The target is a bacterial protein containing a phage tail collar domain, and the binder is an antibody Fv with a heavy and a light chain.

Target sequence: MEAYIGTIQLFAGNYAPKDWAFCDGKLLNIRGNEAIFSIIGTQYGGDGHTTFALPNLPNVGDTRYIFCMVGIYPPRE

Starting Fv: VH: QVQLVQSGAEVKKPGASVKVSCKASGYTFTFNFFNWVRQAPGQGLEWIGVILPVRDITWLDQKFKDRVTITVDKSTSTAYMELSSLRSEDTAVYYCARGPGDTWDPVYWGQGTLVTVSS VL: EIVLTQSPATLSLSPGERATLSCRASESLDSNGEIFFNWFQQKPGQPPKLLIHAASNLESGVPSRFSGSGSGTDFTLTISSLEPEDFAVYFCQQYLTITDTFGGGTKVEIK

Folding the sequences together gives this model.
Amino acid sequence: MEAYIGTIQLFAGNYAPKDWAFCDGKLLNIRGNEAIFSIIGTQYGGDGHTTFALPNLPNVGDTRYIFCMVGIYPPRE
Amino acid sequence: QVQLVQSGAEVKKPGASVKVSCKASGYTFTFNFFNWVRQAPGQGLEWIGVILPVRDITWLDQKFKDRVTITVDKSTSTAYMELSSLRSEDTAVYYCARGPGDTWDPVYWGQGTLVTVSS
Amino acid sequence: EIVLTQSPATLSLSPGERATLSCRASESLDSNGEIFFNWFQQKPGQPPKLLIHAASNLESGVPSRFSGSGSGTDFTLTISSLEPEDFAVYFCQQYLTITDTFGGGTKVEIK
Repeated sequence: MEAYIGTIQLFAGNYAPKDWAFCDGKLLNIRGNEAIFSIIGTQYGGDGHTTFALPNLPNVGDTRYIFCMVGIYPPRE
Repeated sequence: QVQLVQSGAEVKKPGASVKVSCKASGYTFTFNFFNWVRQAPGQGLEWIGVILPVRDITWLDQKFKDRVTITVDKSTSTAYMELSSLRSEDTAVYYCARGPGDTWDPVYWGQGTLVTVSS
Repeated sequence: EIVLTQSPATLSLSPGERATLSCRASESLDSNGEIFFNWFQQKPGQPPKLLIHAASNLESGVPSRFSGSGSGTDFTLTISSLEPEDFAVYFCQQYLTITDTFGGGTKVEIK
């Protein structure tokens, strides 16, 4: 099953699945991540010239939020 | 295949404005960055600005900030660059270029639009 | 702002000779294991043509006599044996930042 880029889910494992990243506020280069940047911009941080940030979401007990890095580009309509 | 087709050459007088179009086909327009670059005769490449169509966000070189407007019409997959208060030194070939999309996509350029500013 | 300085401005050579072109960036162009640097070739009346991406990766259809090397701030384009069609202007480009920057160009001309 393929998810939309930018989908956030709770995950019980201790490492992120392939094509997903933990929502730990990591800075990403805009170049090479244009699709993600087009969805979330700099609303979670970054300078908007070189970088932007993933959401920084606190753990829920022993579970952690994961962010879909690779998937379906969400349709607008 | 990705294609960028620009509007035709323009001759303008000092003080006028010019609006150059760049129609994209063969790729999803909404999330790729579209750059505008110019080249005066016998000179190097000069970056003007870029738009991210899906968020309608524009970044401009400081020296063009007060004179350049970059817009997009998503329904026609067309980007526009308007340069106002034209001077003779604005005579150049104006290019649109798609930046790298996903990792390692080729950079694609329009054919160029010659804008001549003369009295 | 990142500044790219190309040298030499002009390189006068004969067919069959080796050409070495340099581009220096004011800041490192390496980030997260990637290099955000391209080489372009431009002939009169034509748009620039991408030659090498990510410092060293030859674009499809580019002859093997072209090669790129370097990382960080220092980059080199080499043409091992010049052909008549290689006499052109060569530009470097950084794309680490959203605002692209180009070098001033190196003109490779026939001696």

Residues are numbered sequentially along each chain, not by an antibody scheme. The site spans the target's Leu27 to Ile39, running from a strand through a loop into helix, along with His49 to Thr51 and loop residues including Tyr73, Pro74 and Arg76. All structures and binding outcomes here are predictions from modeled interfaces, not measurements.

## Step 1: heavy F31Y, light T97Y

The starting Fv, our first running best, has no reliable pose, so we cannot say what heavy Phe31 (CDR-H1) or light Thr97 (CDR-L3) touches. With tyrosine at both positions, predicted binding stays about the same. The pose remains uncertain, and neither substitution is kept.

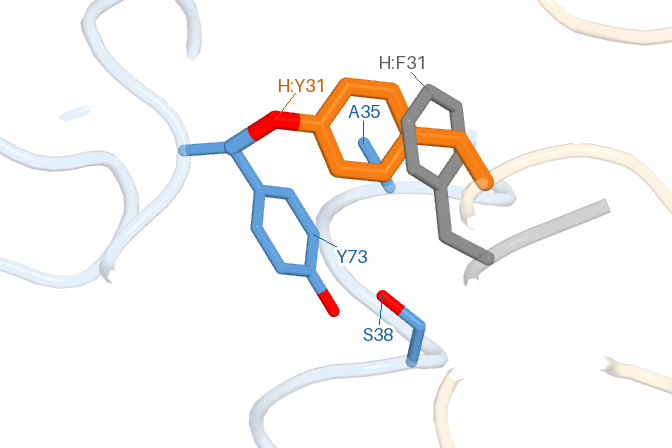
Heavy F31Y near target Ala35, Ser38 and Tyr73, with the old side chain gray, the new one orange and target residues blue. Here and below, any dashes link polar atoms that lie close in one sampled model; only those that persist from model to model count as bonds in the text.

## Step 2: heavy L52Y, light F36L

Heavy Leu52 (CDR-H2) gives way to an aromatic ring while light Phe36 (CDR-L1) loses one; neither has known contacts. Set against the running best, the variant is predicted to be a roughly equivalent binder. It too lacks a settled pose and is dropped.

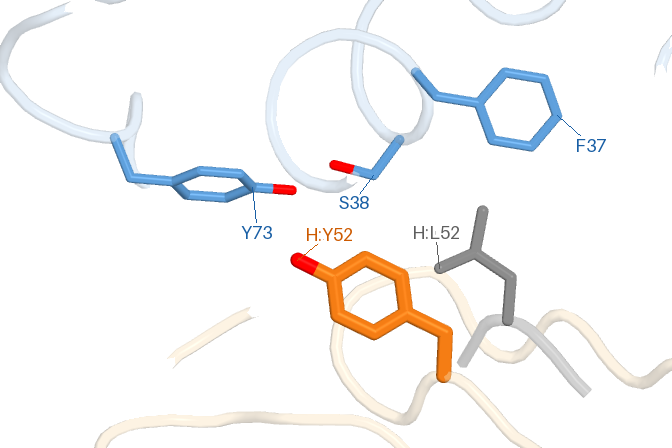
Heavy L52Y near target Phe37, Ser38 and Tyr73.

## Step 3: light F36W

Light Phe36, its partners still unknown, is enlarged to tryptophan. In simulations, the variant is predicted to bind about as favorably as the running best. The extra aromatic surface brings no dependable pose, so phenylalanine stays.

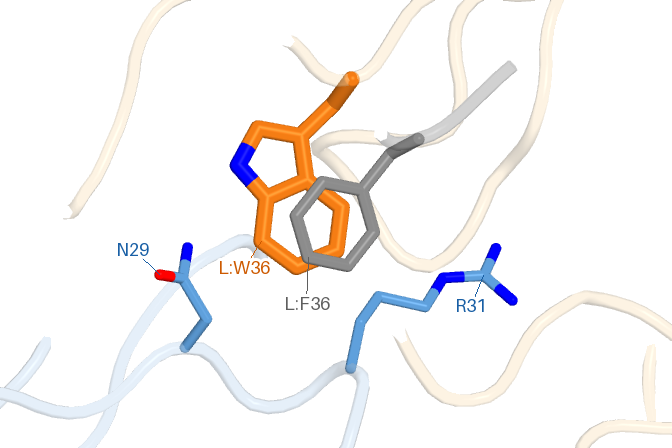
Light F36W near target Asn29 and Arg31.

## Step 4: light Y95Q

Light Tyr95 in CDR-L3, also without assignable contacts, trades its ring for a flexible amide. The prediction: essentially no change in binding. With the pose unresolved, this says little about the position, and we keep tyrosine.

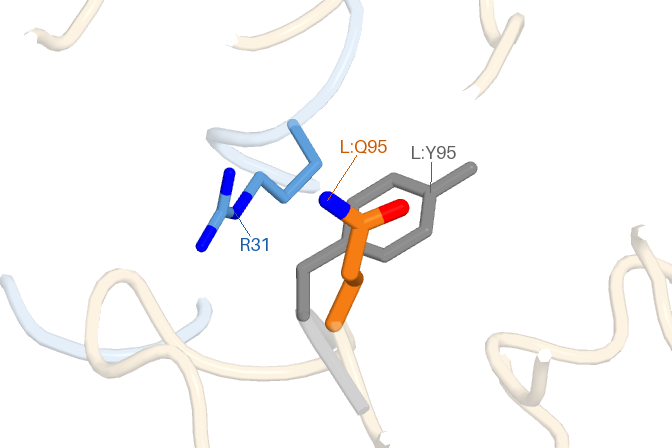
Light Y95Q near target Arg31.

## Step 5: heavy F33S, heavy V54A

Heavy Phe33 (CDR-H1) and Val54 (CDR-H2), whose contacts are likewise undefined, both shrink. Relative to the running best, predicted binding deteriorates. Lost hydrophobic surface is a plausible cause, but there is no trustworthy pose to check. Both substitutions are discarded.

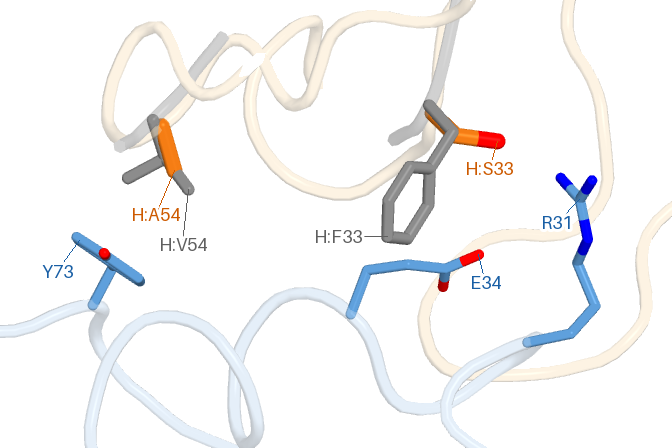
Heavy F33S and V54A near target Arg31, Glu34 and Tyr73, with the old binder laid onto the new pose.

## Step 6: heavy D102N

Heavy Asp102 in CDR-H3, with no established partner, loses its charge while keeping its shape. The variant is predicted to be a stronger binder and becomes the running best. A credible pose now emerges, with heavy Asn102 against target Gly32. A neutral amide may be easier to place near the target's acidic Glu34, though this is only an inference.

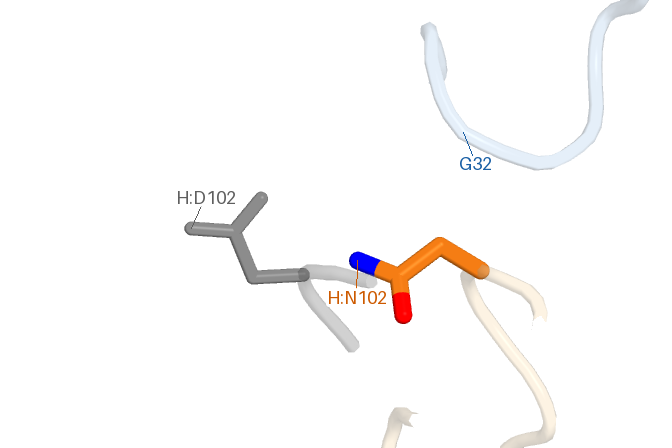
Heavy D102N near target Gly32, with the old binder laid onto the new pose.

## Step 7: heavy R55Y

Heavy Arg55 in CDR-H2 hydrogen-bonds to the backbone of target Ser38 and lies against Ser38 and Arg76, despite sharing the latter's charge. In the modeled complex, the tyrosine variant is predicted to bind far less favorably, and it is rejected. The pose becomes uncertain again. Perhaps the interface, at this stage, depends on that hydrogen bond.

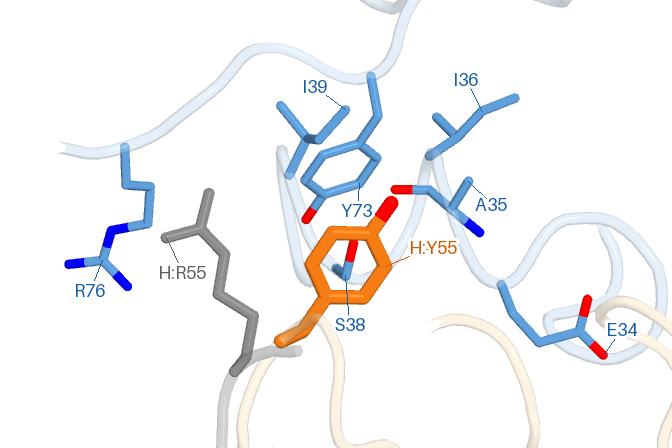
Heavy R55Y near target Ser38, Ile39, Tyr73 and Arg76, with the variant laid onto the earlier design's pose.

## Step 8: light N32L

Light Asn32 in CDR-L1 only grazes target Asn29. With leucine there, the prediction is a better binder, and we carry it forward. Light Leu32 rests on target Leu27, Leu28 and Asn29, where a nonpolar side chain probably buries hydrophobic surface better than an amide. Light Ser31 also gains a backbone hydrogen bond to target Asn29, while light Thr97 and Ile98 reach target His49 and Phe37, respectively.

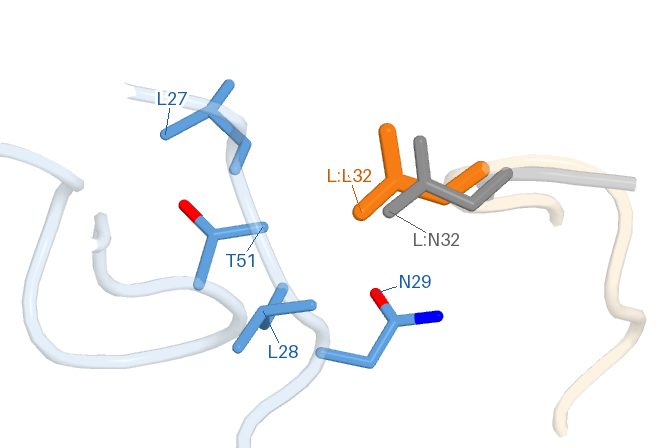
Light N32L near target Leu27, Leu28, Asn29 and Thr51, with the old binder laid onto the new pose.

## Step 9: light F36L

Light Phe36, now lying against target Asn29 and Arg31, becomes leucine. Modeled binding persists nearly unchanged, and the running best stands. Leucine merely brushes Asn29, and light Tyr95 loses its backbone hydrogen bond to Arg31. These contacts apparently contribute little.

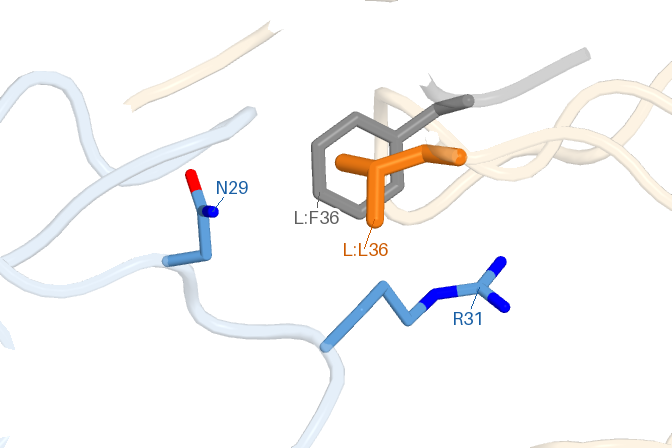
Light F36L near target Asn29 and Arg31.

## Step 10: heavy N102D

Heavy Asn102, which touches target Gly32, reverts to aspartate. The variant is predicted to be a roughly equivalent binder, so asparagine stays. Aspartate keeps the Gly32 contact but sits near the like charge of target Glu34, and light Ile98 leaves target Ile30 and Phe37. Neutrality here is evidently less important than step 6 suggests, perhaps because light Leu32 now steadies the complex.

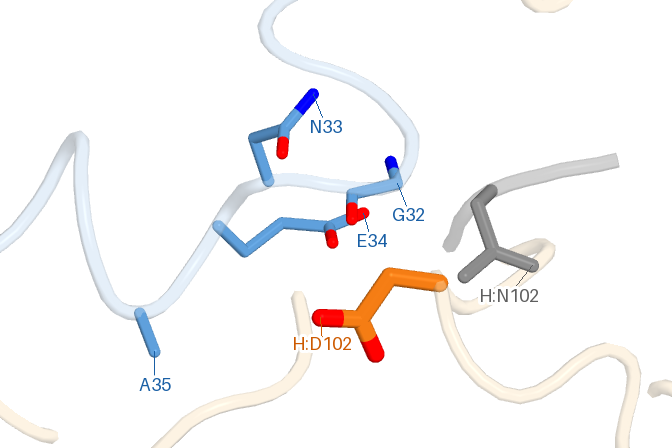
Heavy N102D near target Gly32, Asn33, Glu34 and Ala35, with the old binder laid onto the new pose.

## Step 11: heavy F31Y, R55Y and W104M, light E34D

Heavy Phe31 contacts target Ala35 and Tyr73, and heavy Arg55 meets target Ser38 and Arg76. Heavy Trp104 in CDR-H3 has no steady partner, while light Glu34 in CDR-L1 skims target Asn29. In simulations, the combined variant is predicted to bind more favorably, and it becomes the running best.

Heavy Tyr55 spreads over target Ser38, Ile39, Tyr73 and Arg76 and hydrogen-bonds to the Pro74 backbone. The flexible heavy Met104 fits against target Arg31 and Glu34, with a backbone hydrogen bond to the latter. Heavy Tyr31 retains only Tyr73, which heavy Asn102 also reaches, and light Asp34 still skims Asn29. Heavy Asp105 gains a salt bridge to target Arg31, albeit close to target Glu34, while light Tyr95 loses its backbone bond to Arg31. No single substitution can take the credit, but the contrast with step 7 suggests that R55Y depends on its surroundings.

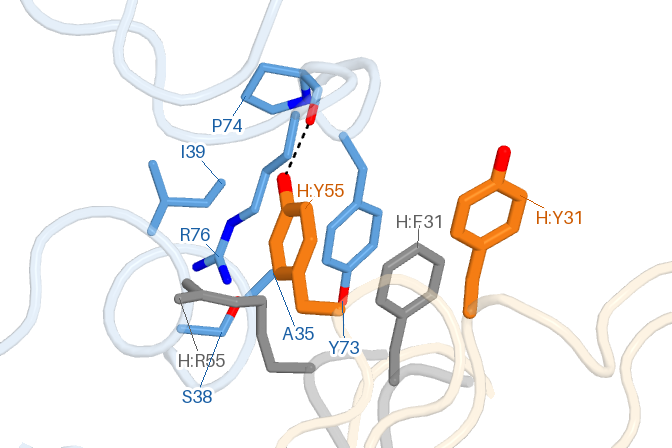
Heavy R55Y and F31Y near target Ala35, Ser38, Ile39, Tyr73, Pro74 and Arg76.

## Step 12: light S31A, light Y95L

Light Ser31 hydrogen-bonds to target Asn29 through backbone and side chain, and light Tyr95 leans on target Arg31. The prediction with both replaced: a much worse binder, which we discard. No reliable pose survives. Alanine lacks the hydroxyl and leucine lacks a ring to lay against arginine, so either loss, or both, may be responsible.

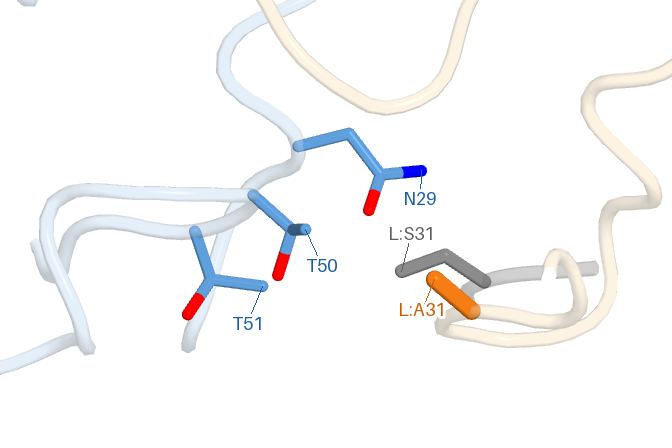
Light S31A near target Asn29, Thr50 and Thr51.

## Step 13: heavy T103V

Heavy Thr103 in CDR-H3, in faint contact with target Glu34, swaps its hydroxyl for a methyl group. Predicted binding deteriorates sharply, so threonine stays. Valine finds no steady partner and the pose shifts. Heavy Pro100 and Gly101 gain backbone hydrogen bonds to target Arg31 and Gly32, but heavy Tyr31 leaves target Tyr73, and heavy Tyr55 trades target Ile39 and Pro74 for Ala35. Threonine's own contact cannot explain this; it may help shape the loop.

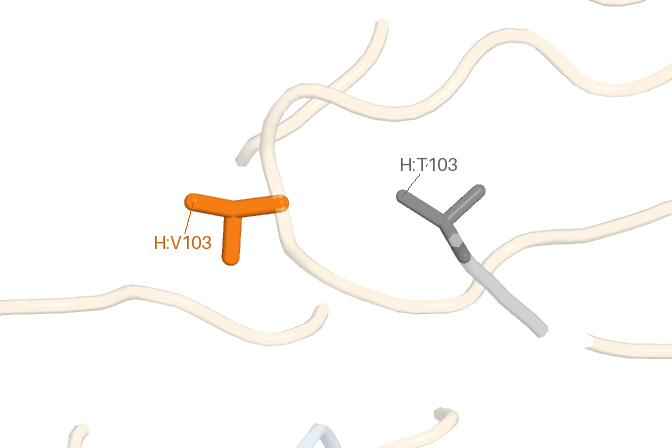
Heavy T103V, with the old binder laid onto the new pose and no target residue close enough to draw.

## Step 14: light F36L, light I98L

Light Phe36 contacts target Asn29 and Arg31. Light Ile98 in CDR-L3 touches target Ile30 and Phe37 and makes backbone hydrogen bonds with Arg31 and His49. The double leucine variant is predicted to be a stronger binder, and both substitutions are kept.

Surprisingly, light Leu36 only grazes Asn29 and light Leu98 retains just Ile30. The gains lie elsewhere: heavy Leu52 meets target Tyr73, heavy Ile57 takes over target Ser38 from heavy Tyr55, and light Asp34 hydrogen-bonds to Asn29. The Fv may simply seat better. F36L alone makes little predicted difference in step 9, which hints at I98L, but the background has changed since.

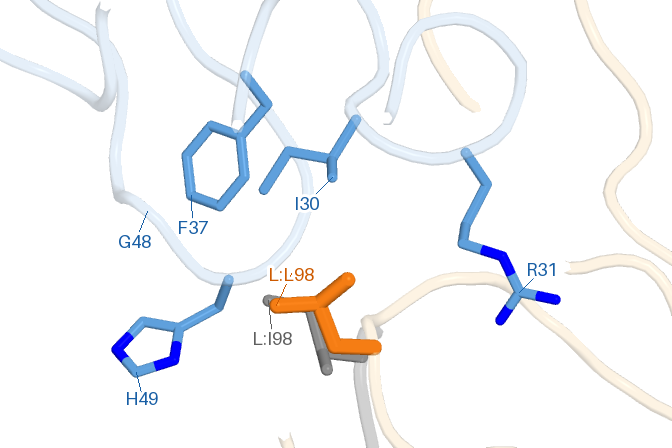
Light I98L near target Ile30, Arg31, Phe37 and His49.

## Step 15: heavy Y55K

Heavy Tyr55 covers target Ile39, Tyr73 and Arg76 and bonds to the Pro74 backbone. In the modeled complex, the lysine variant is predicted to bind less favorably, so it is dropped. Lysine keeps Tyr73 and, like the original arginine, bonds to the target's Ser38 backbone, but loses the other partners; heavy Asn102 also leaves Tyr73. In this pose, a broad neutral ring probably suits the patch better than a slender positive side chain.

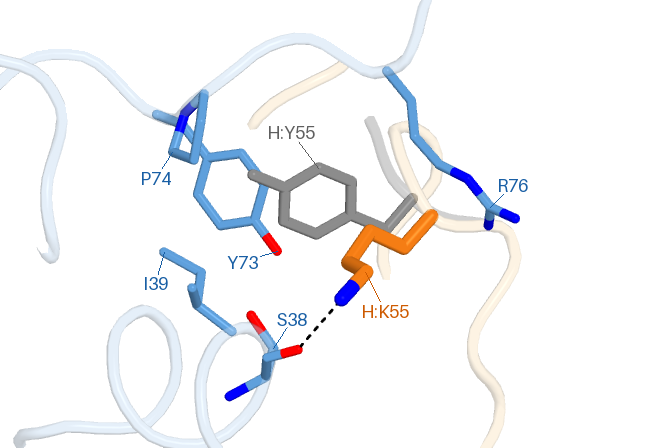
Heavy Y55K near target Ser38, Ile39, Tyr73, Pro74 and Arg76.

## Step 16: heavy F33H, heavy N102W

Heavy Phe33 rests on target Glu34, and heavy Asn102 on target Ala35 and Tyr73. The prediction for this pair: a far worse binder, so neither is kept. Histidine hardly reaches Glu34, and tryptophan retains only Ala35. Heavy Tyr31 and Leu52 lose target Tyr73 and heavy Tyr55 loses target Ile39, although light Leu36 and Tyr95 gain contacts with target Arg31. Tryptophan's bulk may displace its neighbors, but histidine could share the blame.

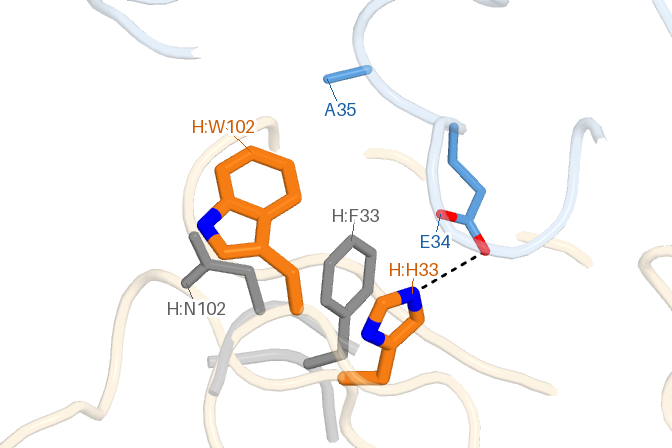
Heavy N102W and F33H near target Glu34 and Ala35, with the old binder laid onto the new pose.

## What the predictions favor

The best design comes from step 14 and carries heavy F31Y, R55Y, D102N and W104M with light N32L, E34D, F36L and I98L. It has a confidently modeled interface and is predicted to bind far better than the start.

Final Fv: VH: QVQLVQSGAEVKKPGASVKVSCKASGYTFTYNFFNWVRQAPGQGLEWIGVILPVYDITWLDQKFKDRVTITVDKSTSTAYMELSSLRSEDTAVYYCARGPGNTMDPVYWGQGTLVTVSS VL: EIVLTQSPATLSLSPGERATLSCRASESLDSLGDILFNWFQQKPGQPPKLLIHAASNLESGVPSRFSGSGSGTDFTLTISSLEPEDFAVYFCQQYLTLTDTFGGGTKVEIK

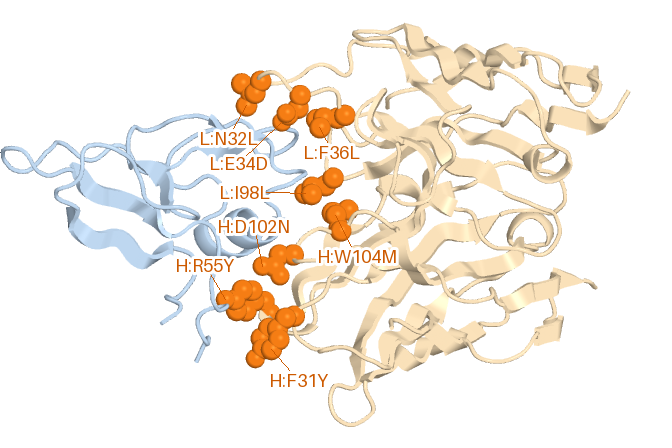
The final complex, with the target pale blue, the binder pale orange and side chains that differ from the start as orange spheres.

On the heavy side, the predictions favor aromatic and aliphatic cover for target Tyr73, supplied by heavy Tyr31, Leu52, Val54 and Tyr55. Given suitable neighbors, Tyr55 also reaches target Ile39, Pro74 and Arg76. Heavy Ile57 and Trp59 cover target Ser38 and Phe37, while heavy Phe33 and Met104 meet target Glu34. Target Arg31 takes salt bridges from heavy Asp105 and light Asp100, plus the ring of light Tyr95, though the acids are never tested directly.

On the light side, the model favors a hydrophobic residue at light 32 against target Leu27 and Leu28, hydrogen-bonding partners for target Asn29 at light 31 and 34, and leucine at light 98 against target Ile30. Light 36 needs no ring.

The predictions argue for keeping heavy Thr103 and a compact polar residue at heavy 102. They disfavor lysine at heavy 55, losing light Ser31 and Tyr95 together, and both tested pairs that replace heavy Phe33. Above all, they favor preserving the cluster around target Tyr73 and Ile39, which loosens whenever a posed variant is predicted to bind worse.